# Mutating a minibinder against a bacterial antibiotic biosynthesis monooxygenase

Target sequence: MSVVVRVEAQAKPDTRDVLIDALRDILPETRAYEGCDFVDVLCDLDNPDTVVLAERWTSREHYQTYINWRAERGDLDKLIALLSGPPSFRFFEKVDA

Starting binder, 70 residues: NEDEKEKEEKEEIKDVLIELEIKLLWLRRWARVYLKREGGSPEEVERFLEKFEKELKEAKRKLKEAEEKQ

The predicted pose of the binder on its target:
């Protein structure tokens, strides 16, 4: 069963656009990575420093393998430097309603 | 029935372990960035670590409860 991963990140003051540009640089490879169905980047309308990534992956394991790969490349460190705290994430199952 | 229950428990354990491993990966990268750059507040790092430790304690409690219900 595929999973939806929601990642919530809090950008440092006045860094939201820099964070989005960094995401533009890395997300094409994310979308091409084995097991990735899609990645959407969402900006919170009421909290301008809050950015959410909504992603769908074949499994939790596919997402874990991908994140380990990003960490080995140093890409996560670059993103963390733009955040005021570690991102949070949760796994969901999509249900038709 | 017993095989299906055992399979579900194994999948729950695997899911918890994956989530914990990803949380640890973020914690390590976060700590590395702040130690290297001196850019974070010591108070912010401490609050994050305390929150993460609470989540690990809860995950371990759930694993122990699942094992005892076999």
């Amino acid at each position: 069963m595929s999973v939806v991963v929601r990642v919530e990140a809090q950008a440092k003051p006045d860094t939201r656009d820099v964070l989005i540009d960094a995401l533009r640089d890395i997300l094409p490879e994310t979308r091409a990575y084995e097991g990735c169905d899609f990645v959407d980047v969402l900006c919170d309308l009421d909290n301008p420093d809050t950015v959410v990534l909504a992603e769908r992956w074949t499994s939790r394991e596919h997402y874990q393998t991908y994140i380990n790969w990003r960490a080995e490349r140093g890409d996560l460190d670059k993103l963390i430097a733009l955040l005021s705290g570690p991102p949070s994430f949760r796994f969901f199952e999509k249900v038709d309603a | 029935n017993e095989d299906e229950k055992e399979k579900e428990e194994k999948e729950e354990i695997k899911d918890v372990l994956i989530e914990l491993e990803i949380k640890l990966l973020w914690l390590r990268r976060w700590a590395r960035v702040y130690l290297k750059r001196e850019g974070g507040s010591p108070e912010e790092v401490e609050r994050f670590l305390e929150k993460f430790e609470k989540e690990l304690k809860e995950a371990k409690r759930k694993l122990k409860e699942a094992e005892e219900k076999q």

All structures and changes in binding described here are computed, not measured.

## Step 1: E11Q/R29T/P42I

The starting binder is our reference, meaning the best design so far. Its R29 forms a salt bridge with target D77, while its E11 and P42 make no stable contact. Would you expect E11Q/R29T/P42I to help it engage the target?

Yes, it is predicted to help, and this variant becomes the reference. Binder Q11 hydrogen-bonds to target E61, T29 rests against target L76, D77 and I80, and I42 stays clear. Removing a negative charge near E61 and adding threonine's methyl beside nonpolar side chains could both contribute.

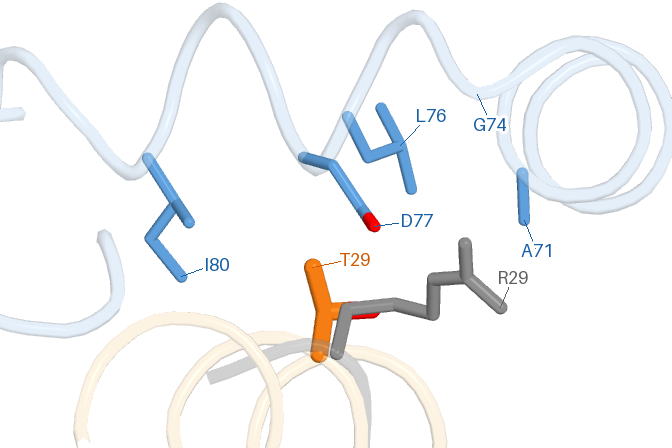
R29T near target L76, D77 and I80, with the old side chain gray, the new one orange and target residues blue. Here and below, any dashes link polar atoms that lie close in one sampled model; the discussion ignores those that don't recur across predictions.

## Step 2: I18A/R32K/F48L

Binder I18 lies against target R60, E61 and Q64, R32 pairs with target D77, and F48 has no lasting contact. What happens to binding in the I18A/R32K/F48L variant?

It likely drops sharply, and no reliable complex is predicted. Lysine keeps the positive charge, so suspicion falls on alanine, probably too short to cover the carbon stems of those polar target residues.

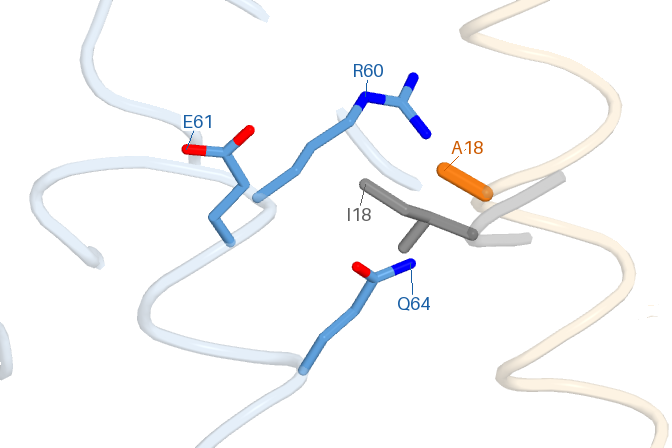
I18A beside target R60, E61 and Q64.

## Step 3: W26F/Y34H

Binder W26 sits among target L76, I80 and P87, while Y34 is off the interface. What does W26F/Y34H do to binding?

It leaves predicted binding about unchanged, so the reference stands. F26 meets target I67, L76, P87 and F89, and H34 reaches target K12. This greasy patch seems to accept either aromatic ring.

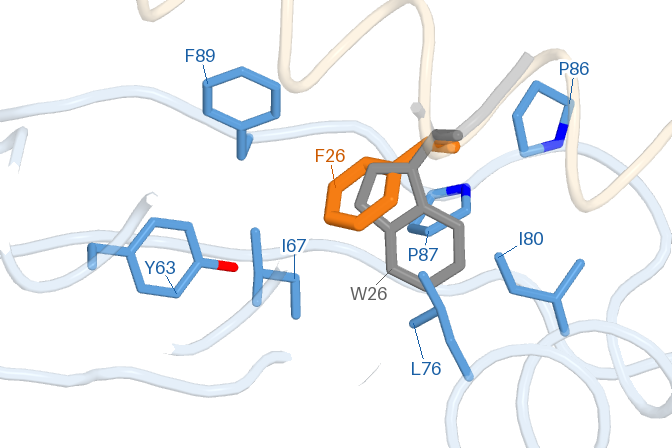
W26F among target I67, L76, I80, P87 and F89.

## Step 4: I18H/F48L

Binder I18 covers target R60, E61 and Q64, whereas F48 has no settled partner. Is I18H/F48L deleterious to binding?

Yes, it is predicted to be severely so, and the binder's placement becomes uncertain. A flat, polar histidine may substitute poorly for isoleucine, though F48L could share the blame.

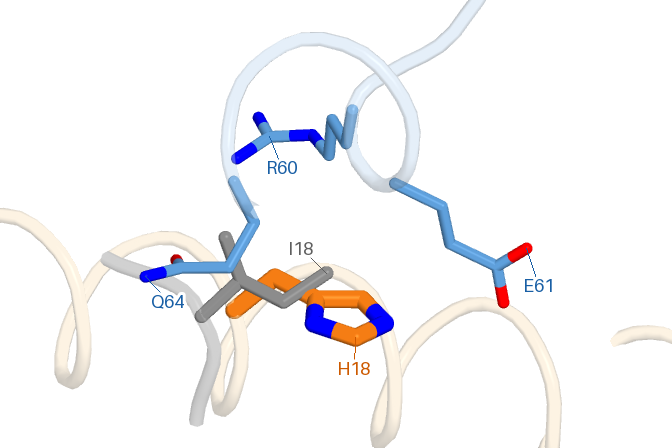
I18H beside target R60, E61 and Q64.

## Step 5: K14D/I18T/I22Y

Binder K14 grazes target E61, I18 covers target R60, E61 and Q64, and I22 nestles among target Y63, Q64, I67 and F89. Would you expect K14D/I18T/I22Y to help engagement?

No, it should hinder it greatly, and no dependable arrangement emerges. Each mutation is suspect: aspartate may repel target E61, threonine offers less nonpolar surface, and tyrosine may overfill the space around I22.

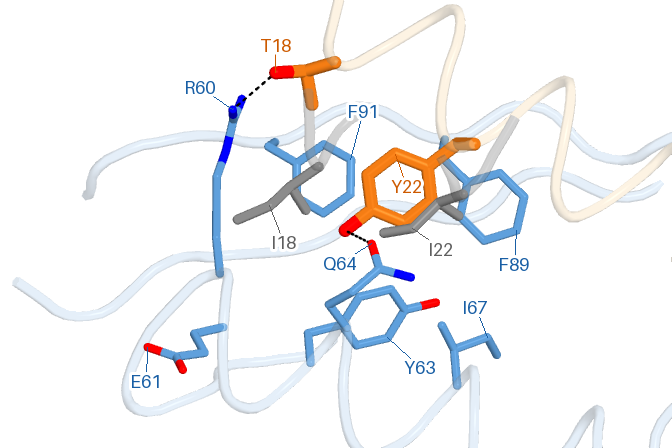
I22Y and I18T near target R60, E61, Y63, Q64 and F89.

## Step 6: W26F/W30F/F48D

Binder W26 touches target L76, I80 and P87, W30 lies across target I80 and S84 to P86, and F48 makes no stable contact. What happens to binding with W26F/W30F/F48D?

It likely stays put, and the reference is kept. F26 again reaches target I67 and F89, F30 retains the tryptophan's partners, and D48 stays away. That position 48 tolerates even a charge suggests the losses in steps 2 and 4 owe more to replacing I18.

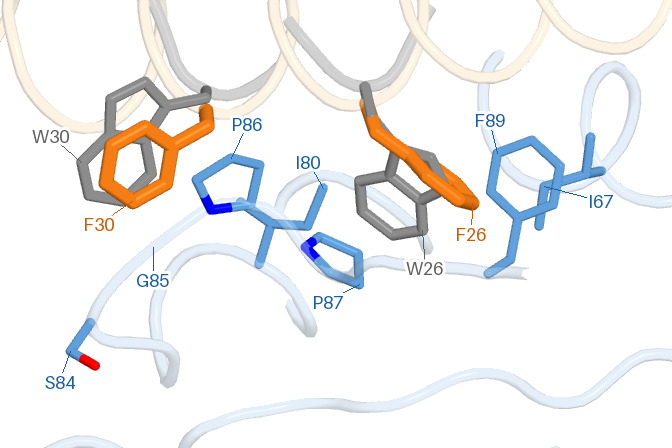
W26F and W30F near target I67, I80, P86, P87 and F89.

## Step 7: L25Y/W30F

Binder L25 contacts target I67, A71 and L76, and W30 spans target I80 and the S84 to P86 loop. What does L25Y/W30F do to binding?

It impairs predicted binding. F30 keeps the same partners, but Y25 holds only target A71, and binder I22 loses target I67. With W30F tolerated in step 6, the likelier problem is that tyrosine settles poorly in these surroundings.

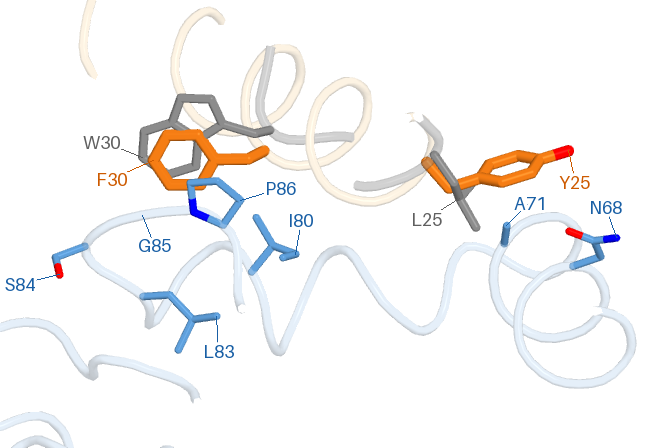
W30F and L25Y near target A71, I80, S84, G85 and P86.

## Step 8: D15R/I22T

Binder D15 forms a salt bridge with target R60, close to the like-charged target E61, and I22 fits among target Y63, Q64, I67 and F89. Is D15R/I22T deleterious?

Yes, the expected loss is large, with no trustworthy model of the complex. Arginine would face another positive charge, and threonine would put a hydroxyl in a mostly nonpolar hollow. Either might be responsible.

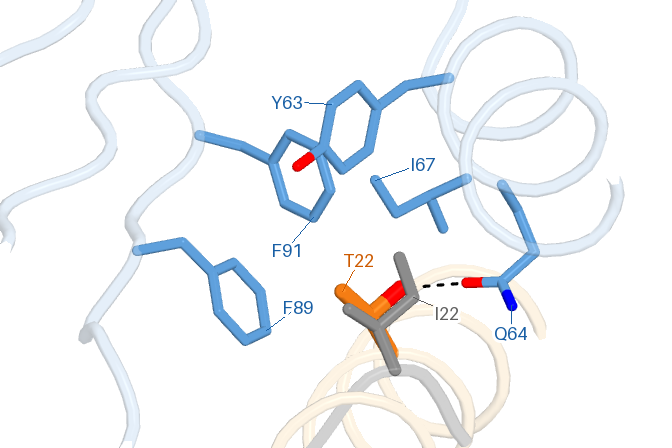
I22T among target Y63, Q64, I67 and F89.

## Step 9: I18Q/E21M

Binder I18 rests on target R60, E61 and Q64, and E21 hydrogen-bonds to that same Q64. Would you expect I18Q/E21M to help engagement?

No, it should hinder it badly, and the binder finds no convincing position. Methionine cannot replace glutamate's hydrogen bond and glutamine lacks isoleucine's nonpolar bulk, so both holds on target Q64 may suffer.

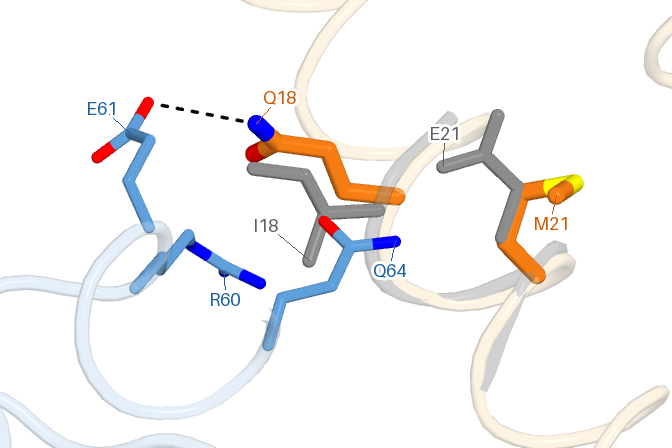
I18Q and E21M beside target R60, E61 and Q64.

## Step 10: D15W/V33L/R37V

Binder D15 pairs with target R60, V33 touches target D77, I80 and A81, and R37 brushes A81. What happens to binding with D15W/V33L/R37V?

It likely goes down. W15 leans on target R60 without a salt bridge, L33 keeps only I80 and A81, and V37 makes no stable contact. Binder L25 also loses target I67, hinting at a shifted helix, but no single mutation can be blamed.

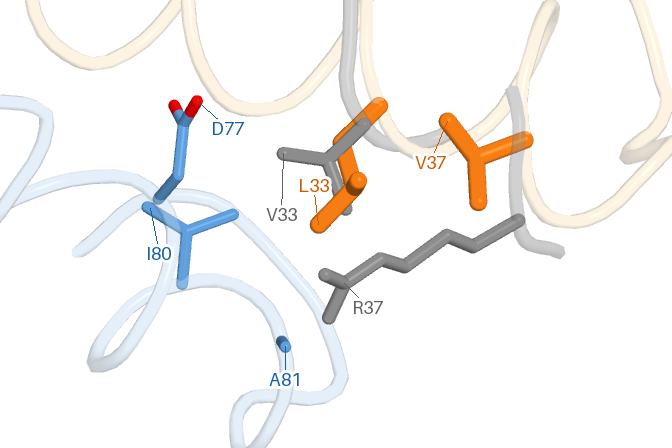
V33L and R37V near target D77, I80 and A81.

## Step 11: L25A/R32V/R37Q

Binder L25 covers target I67, A71 and L76, R32 pairs with target D77, and R37 skims target A81. What does L25A/R32V/R37Q do to binding?

It greatly impairs predicted binding. Neither A25 nor V32 keeps a stable contact. Q37 hydrogen-bonds to target K12 and binder E19 pairs with target R60, but these gains apparently cannot offset losing both nonpolar packing and the D77 salt bridge.

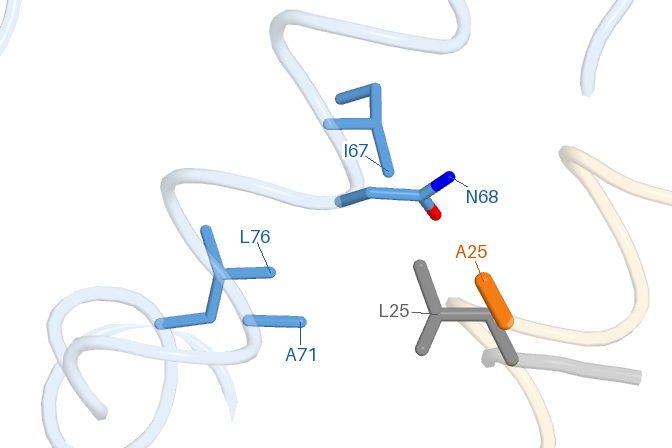
L25A near target I67, N68, A71 and L76.

## Step 12: I18R/L25V/R32Q

Binder I18 lies on target R60, E61 and Q64, L25 on target I67, A71 and L76, and R32 pairs with target D77. Is I18R/L25V/R32Q deleterious?

Yes, predicted binding falls, though less than with the earlier I18 replacements. R18 keeps isoleucine's partners and hydrogen-bonds to target Q64, perhaps because its long carbon stem can stand in for a nonpolar side chain. V25 only grazes its patch and Q32 loses the salt bridge, which may explain the decline.

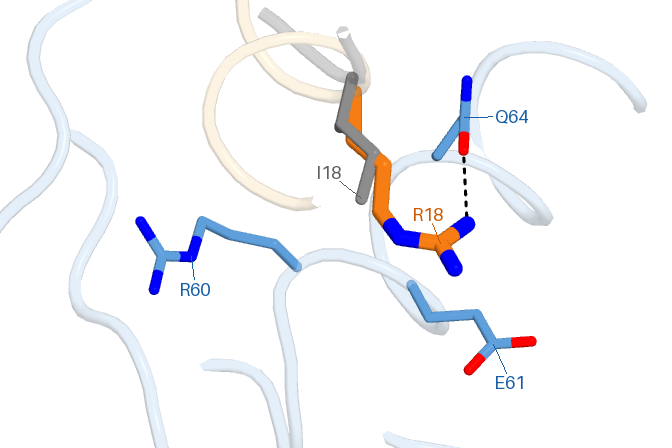
I18R beside target R60, E61 and Q64.

## Step 13: I18H/I22V/R32K

Binder I18 and I22 together cover target R60, E61, Y63, Q64, I67 and F89, while R32 pairs with target D77. Would you expect I18H/I22V/R32K to help engagement?

No, it should hinder it severely, and the complex cannot be modelled reliably. Two mutations are conservative, but I18H also appears in the large loss of step 4. A shorter valine at 22 may compound the problem.

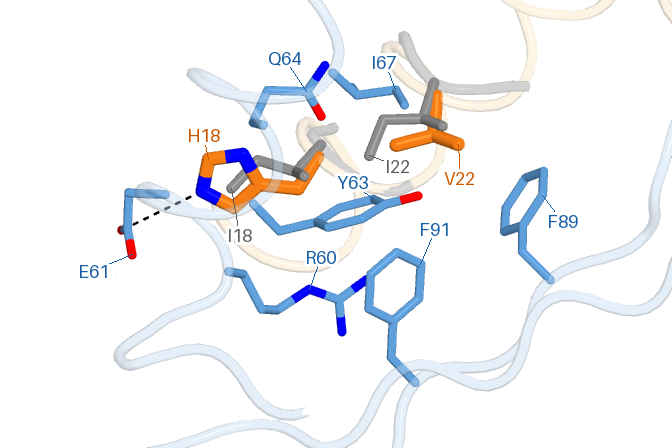
I22V and I18H near target R60, E61, Y63, Q64 and F89.

## Step 14: K14R/I22F/L25M

Binder K14 brushes target E61, I22 fits among target Y63, Q64, I67 and F89, and L25 meets target I67, A71 and L76. What happens to binding with K14R/I22F/L25M?

It likely plummets, leaving the binding geometry unresolved. Charge and hydrophobicity are broadly preserved, which points to shape. Phenylalanine at 22 may be too bulky, as suspected for tyrosine, though L25M is not cleared.

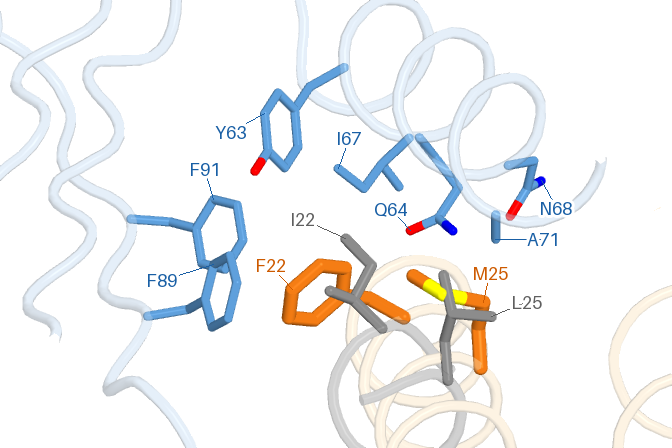
I22F and L25M near target Y63, Q64, I67, A71 and F89.

## Step 15: K14R/D15A

Binder K14 makes glancing contact with target E61, and D15 pairs with target R60 while sitting near E61. What does K14R/D15A do to binding?

It leaves predicted binding essentially unchanged, and the reference stays. R14 still just reaches target E61, and A15 touches target R60. Relief from repulsion by E61 may balance the lost salt bridge. K14R now looks an unlikely cause of the loss in step 14.

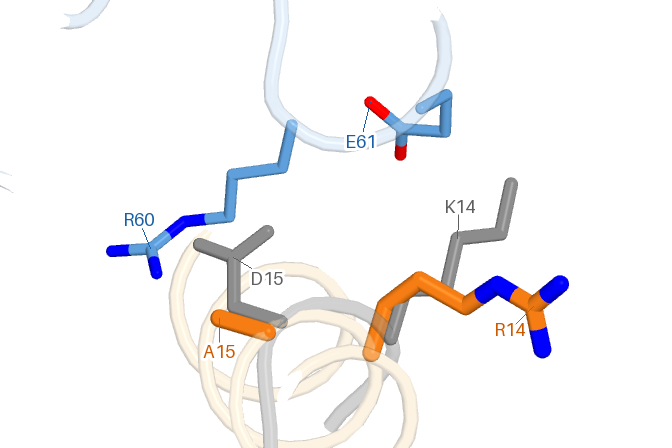
D15A and K14R beside target R60 and E61.

## Step 16: L25Y/W26F

Binder L25 touches target I67, A71 and L76, and its neighbor W26 touches target L76, I80 and P87. Is L25Y/W26F deleterious?

No, it is predicted to be advantageous, and this variant becomes the reference. Y25 keeps all of leucine's partners, and F26 meets target I67, P87 and F89. Binder W30 gains a hydrogen bond to the backbone of target L83, and F48 reaches target G85.

Neither mutation brings a gain in its earlier combinations, so they may depend on each other. The smaller ring at 26 could let the helix settle in a way that suits tyrosine at 25.

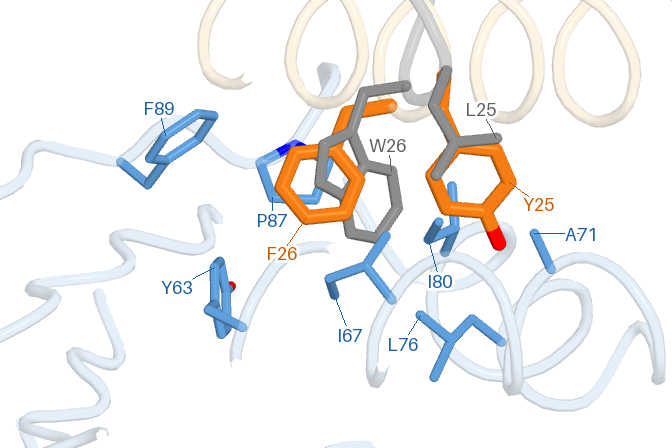
W26F and L25Y among target I67, A71, L76, P87 and F89.

## Step 17: V33L/Y34H

In the new reference, binder V33 touches target I80 and A81, and Y34 has no lasting contact. Would you expect V33L/Y34H to help engagement?

Yes, it should help, and both mutations are carried forward. L33 extends to target D77 as well, while H34 has no stable partner. Binder F26 adds target L76 and I80, and E19 pairs with target R60, although I22 loses target Q64 and I67. Leucine's reach may matter, but V33L also appears in the loss of step 10, so any benefit seems to depend on context.

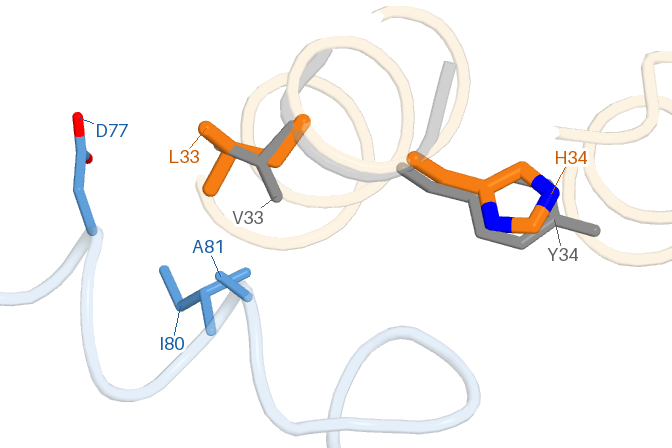
V33L and Y34H near target D77, I80 and A81.

## Step 18: V16T/L27H/W30F

Binder V16 is off the interface, L27 grazes target P86, and W30 lies along target I80 and L83 to P86, hydrogen-bonding to the L83 backbone. What happens to binding with V16T/L27H/W30F?

It likely falls steeply. T16 stays clear and H27 presses against target P86, but F30 loses target L83, and binder Y25 loses target I67. Phenylalanine lacks tryptophan's ring NH, which may matter now that it makes a hydrogen bond absent in step 6. The other mutations could also contribute.

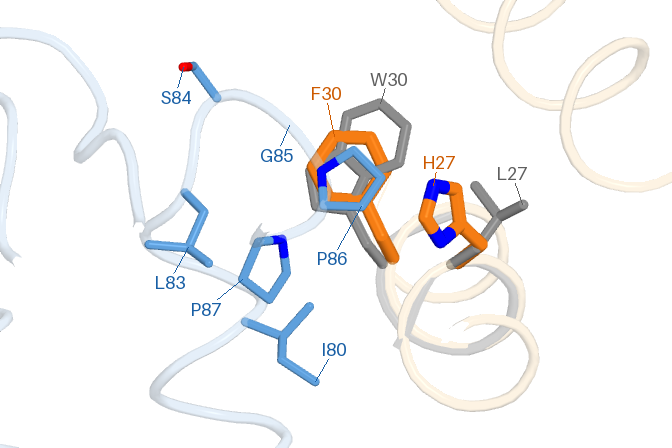
W30F and L27H near target I80, L83, S84, G85 and P86.

## Step 19: L27H/R37D

Binder L27 lightly touches target P86, and R37 sits near the like-charged target K12. What does L27H/R37D do to binding?

It impairs predicted binding, so the reference stands. D37 only skims target K12, H27 meets target P86, and binder H34 hydrogen-bonds to K12 and the target A81 backbone. These contacts look favorable and do not explain the decline. One clue is that binder F48 leaves target G85 and P86; it also loses G85 in step 18, so H27 may displace it.

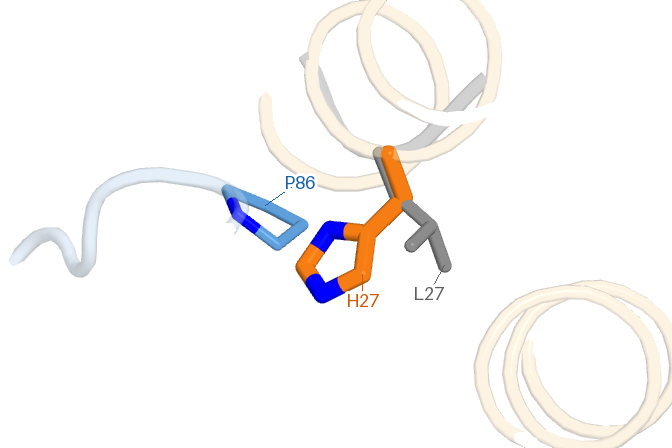
L27H beside target P86.

## The resulting design

The best design overall comes from step 17 and carries E11Q/L25Y/W26F/R29T/V33L/Y34H/P42I. It is predicted to bind far better than the starting binder, with a confidently modelled interface.

Final binder: NEDEKEKEEKQEIKDVLIELEIKLYFLRTWARLHLKREGGSIEEVERFLEKFEKELKEAKRKLKEAEEKQ

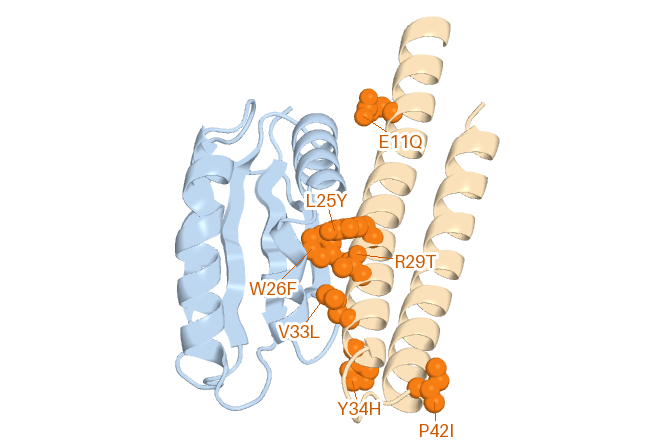
The whole final complex, with the target pale blue, the binder pale orange and side chains that differ from the start as orange spheres.

## What this target wants

The predictions favor a binder whose first helix lays a nonpolar stripe across the target. Because mutations come in groups, individual preferences are inferences.

Keep isoleucine at binder position 18, against target R60, E61 and Q64, and at 22, against target Y63 and F89. Every variant replacing either has weaker predicted binding, whether the newcomer is smaller, polar or aromatic.

Further along, the predictions favor binder Y25 together with F26, covering target I67, A71, L76, I80, P87 and F89. Avoid small residues at 25, and be wary of Y25 beside W26. Binder W30 supplies both a broad ring and a hydrogen bond to the target L83 backbone, while T29 and L33 add cover over target I80. Histidine at binder position 27 appears unfavorable.

Around this stripe, the favored design pairs binder Q11 with target E61, E21 with target Q64, and R32 with target D77. Binder D15 and E19 both face target R60; alanine is tolerated at 15, but variants with arginine or tryptophan there fare worse in the predictions.